Side-chain replacements in a minibinder against a DUF1707 domain-containing protein

The target is a DUF1707 domain-containing protein from Actinomycetes, or possibly one domain of it.

Target sequence: MTDRRSQDELRASHADRDIVVERLREAAGEGRLDLDELEERLERALSARTYGELAALTADLPGPGAPTPAATPAPLAPRPAARPVPAELTIKGGVGGAERTGHWRAPARIIARGGMGGVKLDFTLAELSALETEVEIQGGMGGVTLVVPAGWAIDAQDFEGDLGGFKNKTQHVVPDERTPGLRLTGNGGIGGAVVRHPNLWERRRLKENPS

The starting binder has 64 residues: SLLDFIDKANLTPEQRKRFKKLAKKYQKAYDFYKKKGNKEAARIPEEYMYMLAIMVDVVAKWNQ

Backbone model:
Amino acid sequence: MTDRRSQDELRASHADRDIVVERLREAAGEGRLDLDELEERLERALSARTYGELAALTADLPGPGAPTPAATPAPLAPRPAARPVPAELTIKGGVGGAERTGHWRAPARIIARGGMGGVKLDFTLAELSALETEVEIQGGMGGVTLVVPAGWAIDAQDFEGDLGGFKNKTQHVVPDERTPGLRLTGNGGIGGAVVRHPNLWERRRLKENPS
Amino acid sequence: SLLDFIDKANLTPEQRKRFKKLAKKYQKAYDFYKKKGNKEAARIPEEYMYMLAIMVDVVAKWNQ
């Protein structure tokens, strides 16, 4: 069988995954992947079911010690520029975790990937770009924590808690057209997702830095 | 064990502290689902412990 689509659909063995994992480890050791890229690709390698899924994870990596690839010829005509898309923040917990706290600009759409270390988004002093902020959550093992002020509406109808679950610890709000809020999608993974109001330390920080 | 591997690896104290925190979290999740008899769910933290060991190895190499 020489059909590439047929080979790409064949189920991979544990040994096939181990080969890819070793290539990813080696590439990171050579400095071709940073730690966050390595974490993301390893997660995909361990969940991959087919040769095609595994092949995609190393397709852009040369072999060990390979020279810098030759430059590809530039196109003779520039491609048309893509239309601007709405502002979007992707935040990845990676290994060490990631957060946005204090004064920060929150775009209308956020993708939060908990990874290994988790993600925390604290909206109490955030500058909002829209009344409703969409947050797509991939909880991973690290999970995702969302801290919101009182009076925010939380819409988690399309969110899957998974094994880690979903906890909305905020006071219920009947929203109107002026009510700020979060619309949550995606999944909780093992780490889960929590939406809560500020804790004691966070409230102390707000009193010391009002507005 | 994963914790022993982290203790022996060529890591800064900050790196070691962070990796040990994750390792303990994943071990707790593994033990929780294992005790419940949920082998499918326990596989997830087990895989993350494997990933963490790989991360430790890579970081230790960078520190050389």

The site has two parts. A helical surface of the target presents V21, A28, L35, L38, L42 and L46 among the charged D18, R25, E39 and E43. Glycine-rich target loops supply V95, M116, M141, L163 and I190. The binder meets the site with helices 2 and 3.

Every structure and outcome here is computed, and none has been confirmed by experiment. Each variant is made from, and compared with, the best design so far, called the parent.

1. L22→Q and Y50→H. Binder L22, in helix 2, rests against target V95 and M116, and Y50, in helix 3, against target V21 and L46. With these replacements, predicted binding weakens. Q22 only grazes the loops, H50 finds no steady partner, and binder K25 loses its hydrogen bond to the target M141 backbone. Both replacements put polar groups beside nonpolar surface, so either could be responsible. The parent stays.

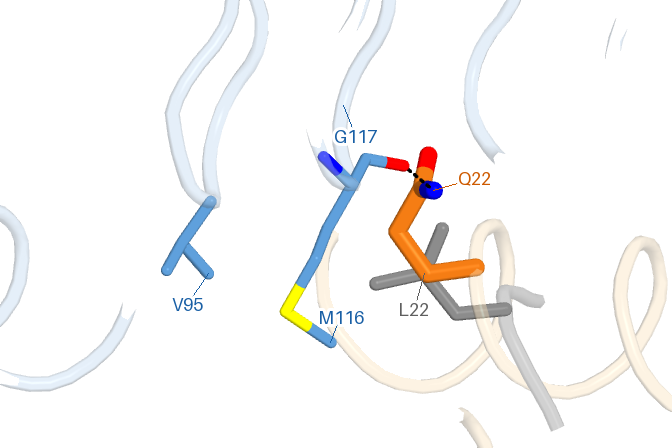
Binder L22→Q beside target V95, M116 and G117, with the old side chain gray, the new one orange and target residues blue. The close-ups each come from a single predicted structure, whose polar contacts are dashed; the text counts only contacts that most of the models share.

2. M55→R. Binder M55, in helix 3, nestles among target L35, L38, E39 and V95. Should M55→R be adopted, the target is expected to be held far more weakly. No reliable binding arrangement emerges, so new contacts cannot be read. Burying a charge in this largely hydrophobic spot probably costs more than E39 could repay. M55 is kept.

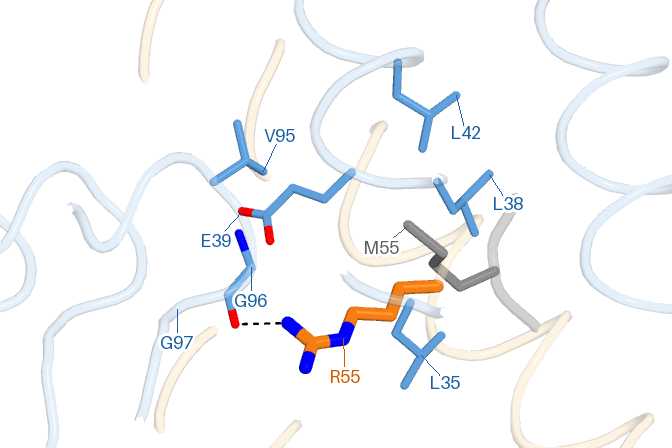
Binder M55→R with target L35, L38, E39, L42 and V95.

3. K25→G and I54→V. Binder K25, in helix 2, hydrogen-bonds to the target backbone at M141 and G142, while I54, in helix 3, lies against target R25 and L42. This form of the binder is predicted to grip the target less tightly. G25 makes no lasting contact, whereas V54 keeps both partners. Lost hydrogen bonds and glycine's poor helix propensity are plausible causes, though the smaller valine may contribute. Neither is retained.

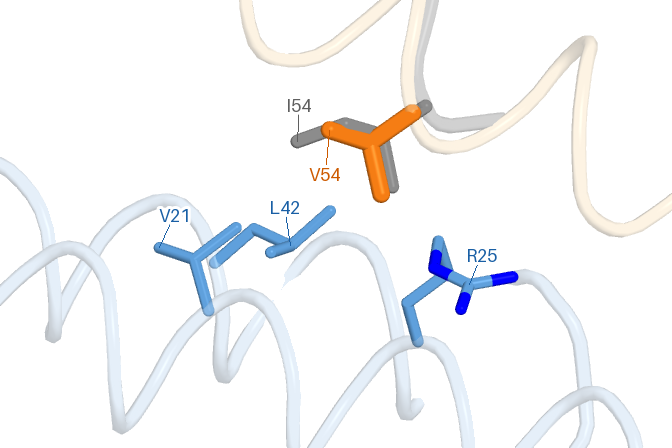
Binder I54→V with target V21, R25 and L42.

4. Y26→L, E47→V, Y48→R and Y50→L. Binder Y26 (helix 2) and Y48 (helix 3) both contact target M116 and M141, and hydrogen-bond to the M116 backbone and target E43, respectively. Binder E47 and Y50 touch target L46, with Y50 also reaching V21. The modelled affinity of this variant, set against the parent, comes out behind. L26 shifts to target I190, V47 stays on L46, and L50 merely brushes it. R48 keeps M141 and forms a salt bridge with E43, which may not make up for removing both rings from M116. The parent stands.

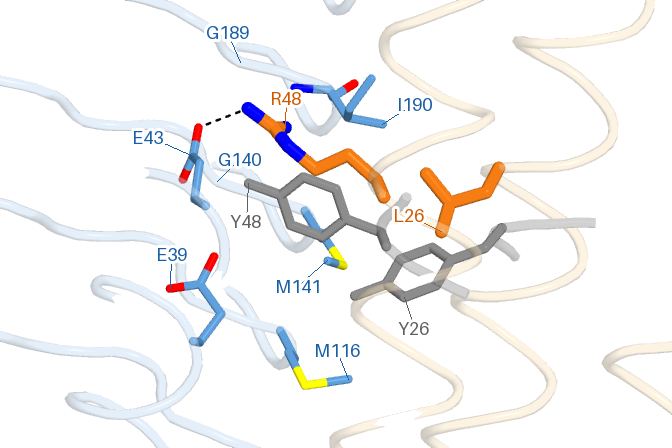
Binder Y48→R and Y26→L with target E43, M116, M141 and I190.

5. R18→L. Binder R18, in helix 2, makes only glancing contact with target G96. Flag on R18→L: possible gain in predicted affinity. L18 settles against G96, and binder M55 picks up target L42. Glycine leaves the loop backbone exposed, and a compact nonpolar side chain probably covers it better than a flexible, charged one. This variant becomes the parent.

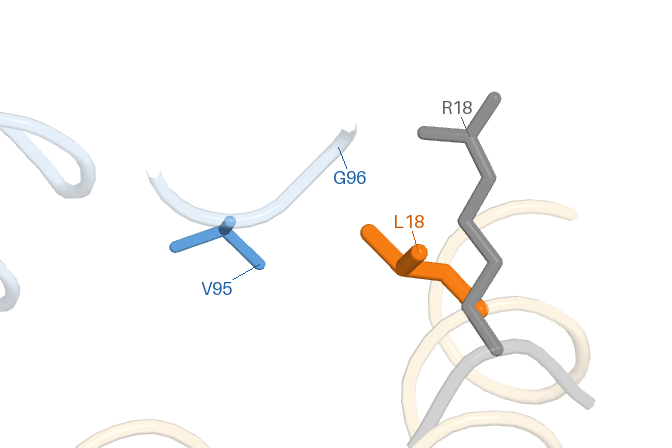
Binder R18→L with target V95 and G96.

6. I54→L. Binder I54 contacts target R25 and L42. The variant's computed affinity probably sinks below that of the parent. L54 keeps L42 but leaves R25, and farther off, binder Y33 loses its hydrogen bond to the target L163 backbone and its contact with I190. Leucine matches isoleucine in size, so the position of the branch seems to matter. I54 stays.

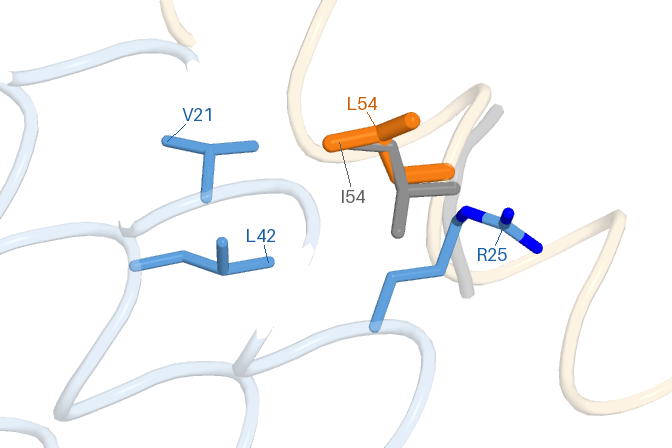
Binder I54→L with target V21, R25 and L42.

7. E47→R and Y50→R. In this parent, binder E47 skims target L46, and Y50, one helical turn along, leans on target V21. With the two arginines, predicted binding improves. R47 forms a salt bridge with target E43 and lies along L46, while R50 pairs with target D18. Binder K25 gains a hydrogen bond to the target G142 backbone, and binder Y48 gives up its bond to E43. Matching the target's acidic residues is the likely benefit, though neither arginine is tested alone. Both pass into the new parent.

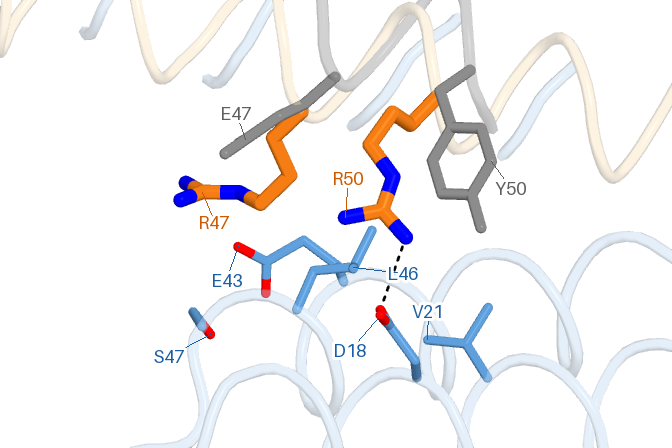
Binder Y50→R and E47→R with target D18, V21, E43 and L46.

8. R47→Q and M51→R. Binder R47 pairs with target E43 and touches L46, while M51, in helix 3, fits among target E39, L42, E43 and L46. Should these replacements be adopted, the target is predicted to be held much more weakly. Q47 has no salt bridge, R51 retains only L42 and E43, and the bridge from binder R50 to target D18 also goes. Despite its acidic neighbours, R51 forms no ion pair, which suggests that this position needs nonpolar packing. The blame cannot be divided, and both are dropped.

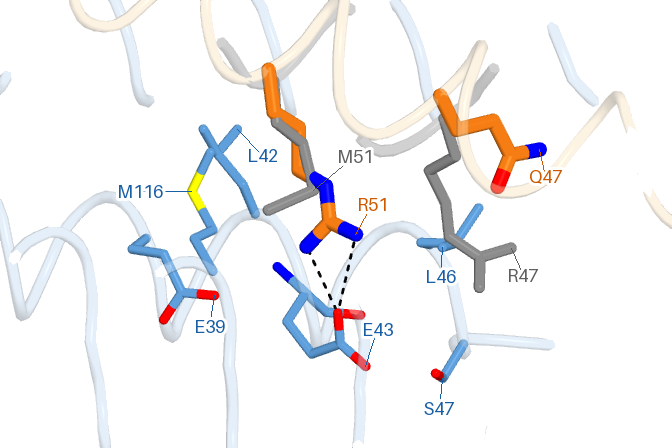
Binder M51→R and R47→Q with target E39, L42, E43, L46 and M116.

9. N10→P, A42→V, P45→V and V59→A. Binder N10, in a loop, and A42, in helix 3, have no steady target contact. Farther along that helix, P45 touches target M141 and V59 touches target L35. This form of the binder grips the target more tightly in the prediction. V45 reaches both M141 and target I190, while P10, V42 and A59 have no lasting partners. Binder Y48, V58 and W62 gain contact with target G140, L35 and G29, respectively. Broader hydrophobic coverage by V45 is a plausible reason, but no replacement is isolated. All four enter the parent.

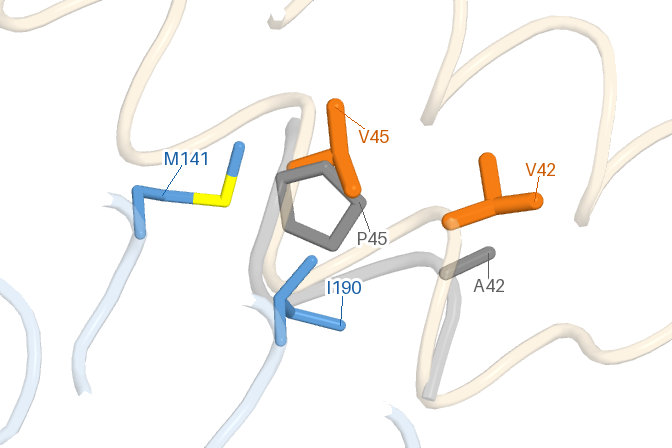
Binder P45→V and A42→V with target M141 and I190.

10. Y48→V. Binder Y48 spreads over target M116, G140 and M141. The predicted affinity of the Y48→V variant, set against the parent, comes out behind. V48 reaches only M141, binder V45 slips off that residue, and binder K25 and Y33 lose their hydrogen bonds to the target backbone. The large ring probably helps seat the target loops against the binder, which valine is too short to do. Y48 remains.

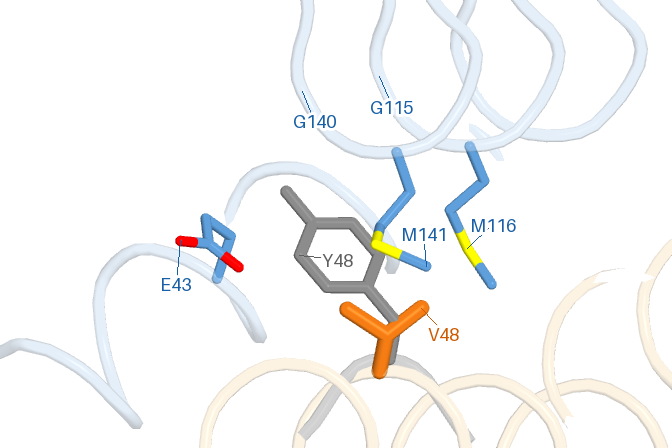
Binder Y48→V with target E43, M116, G140 and M141.

11. R50→K and V58→A. Binder R50 bridges to target D18, and V58, late in helix 3, sits on target A28 and L35. Flag on this pair: possible large loss of predicted affinity. K50 scarcely reaches D18, and A58 makes only faint contacts. Binder W62 moves toward target G31, losing target D34 and A28, including its backbone hydrogen bond. Lysine may lack the reach of arginine, and alanine may leave a gap that unsettles W62. The parent is unchanged.

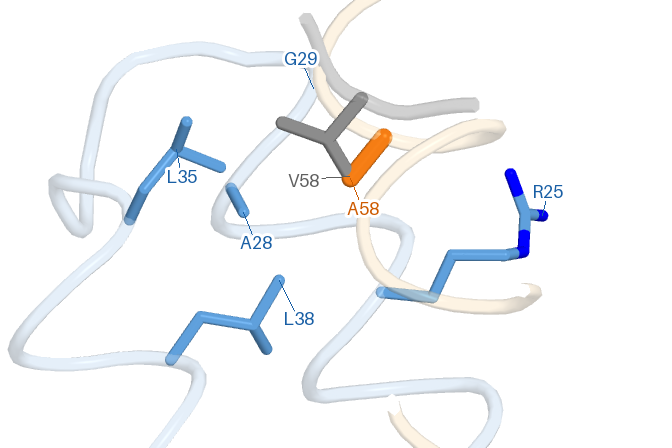
Binder V58→A with target R25, A28, G29, L35 and L38.

12. E40→K. Binder E40, early in helix 3, has no regular partner on the target. The variant's computed affinity probably stays level with the parent. K40 finds no partner either, so the charge reversal seems too far from the interface to matter. It is not carried forward.

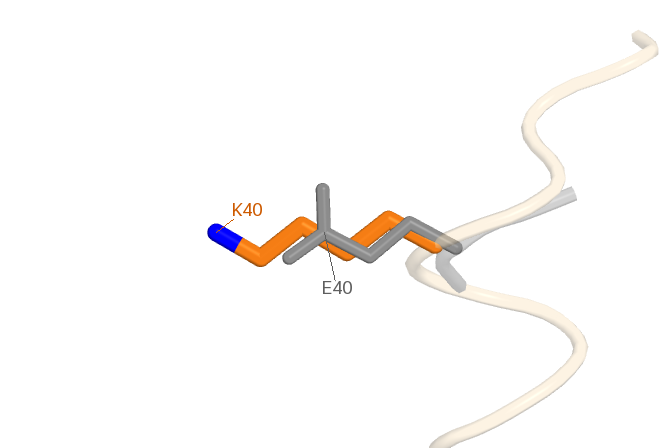
Binder E40→K, with no target residue near enough to be drawn.

13. N38→I. Binder N38, in a loop, lightly brushes target L163. With N38→I, predicted binding holds steady. I38 makes the same marginal contact, and extra hydrophobicity presumably earns nothing unless the side chain comes close enough to bury surface. The parent keeps N38.

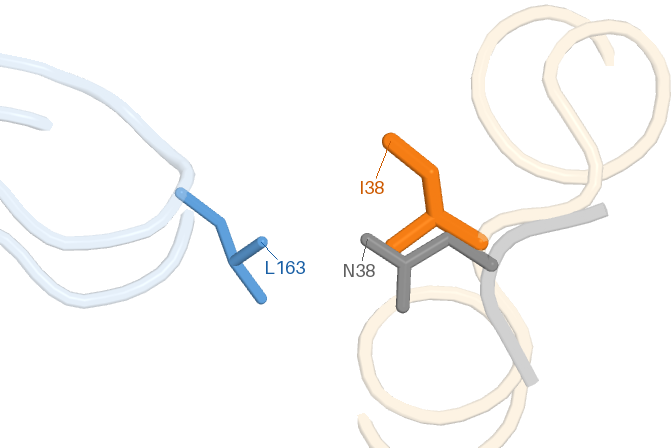
Binder N38→I with target L163.

14. A41→L, Y48→E, L52→M and K61→G, all in helix 3. Binder A41 touches target L163, and Y48 covers target M116, G140 and M141. Binder L52 meets M116, and K61 meets target G29. Should this set be adopted, the target is expected to be held far more weakly. L41 keeps L163, but M52 hardly reaches M116 and G61 loses contact. E48 retains M141 while placing a negative charge near target E43. Hydrogen bonds from binder Y26 and Y33 vanish, as does the R50 salt bridge. Repulsion and the missing ring probably contribute, although the other replacements may share the cost. None is kept.

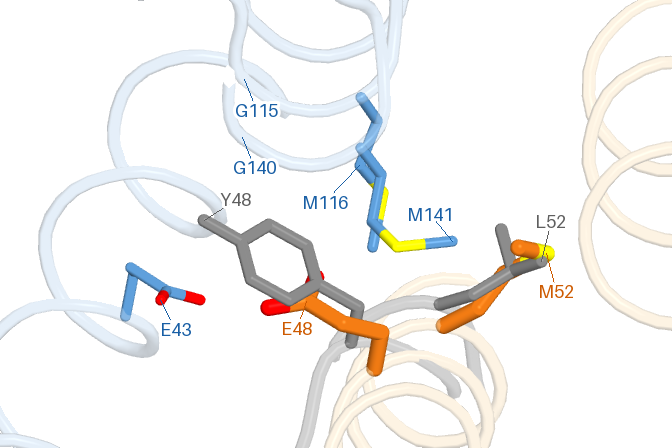
Binder Y48→E and L52→M with target E43, M116, G140 and M141.

15. I54→F. Binder I54 still rests on target R25 and L42. The I54→F form of the binder is modelled to grip the target less tightly. F54 keeps L42 but trades R25 for target V21, and binder R50 loses its bridge to target D18. As with leucine, the decline accompanies departure from R25, suggesting that fit counts for more than hydrophobic bulk here. The parent stays.

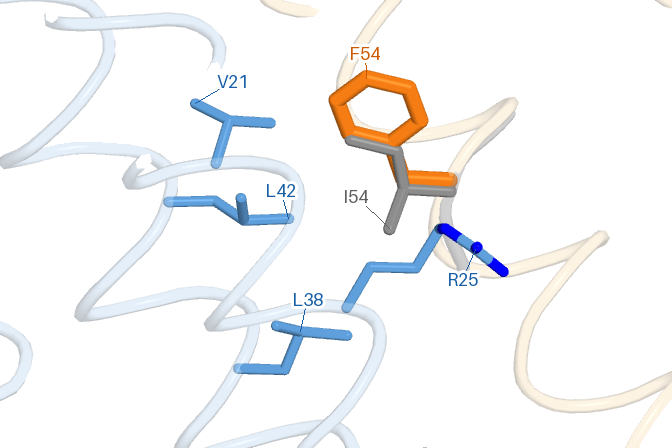
Binder I54→F with target V21, R25, L38 and L42.

The best design is variant 9, which carries N10→P, R18→L, A42→V, P45→V, E47→R, Y50→R and V59→A. It is predicted to bind far better than the starting design, and its interface is modelled with confidence.

Final sequence: SLLDFIDKAPLTPEQRKLFKKLAKKYQKAYDFYKKKGNKEAVRIVERYMRMLAIMVDVAAKWNQ

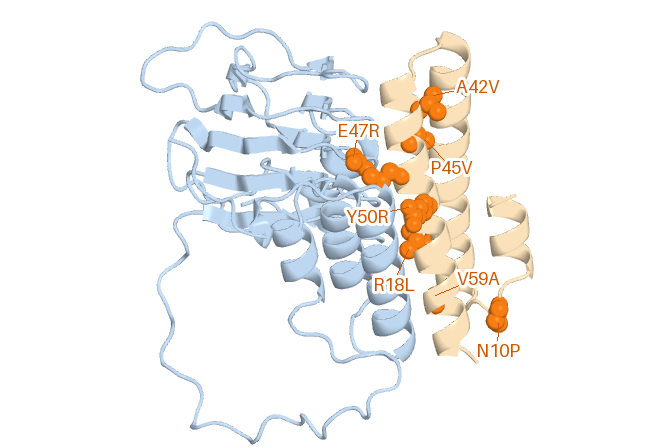
The whole final complex, with the target pale blue, the binder pale orange and side chains that differ from the start as orange spheres.

Against the target's helices, the predictions favor a nonpolar stripe of binder M51, I54, M55, V58 and W62, running from target L46 and L42 to L35 and A28. Complementary charges border it, with binder R47, R50 and D57 paired to target E43, D18 and R25, respectively.

Against the loops, they favor binder leucines at 18 and 22 near target V95, and a large ring at 48 over target M116 and M141, with V45 alongside. Binder K25, Y26 and Y33 supply hydrogen bonds to exposed target backbone. Single replacements support the choices at binder positions 18, 48, 54 and 55, while the rest depend on grouped replacements or modelled contacts alone.

The predictions disfavor arginine at binder position 55, leucine or phenylalanine at 54, and shrinking Y48 to valine. Less directly, they warn against charge at 48 or 51, a polar residue at 22, and shorter side chains at 25, 50 or 58. The peripheral replacements tried at 38 and 40 bring no predicted benefit.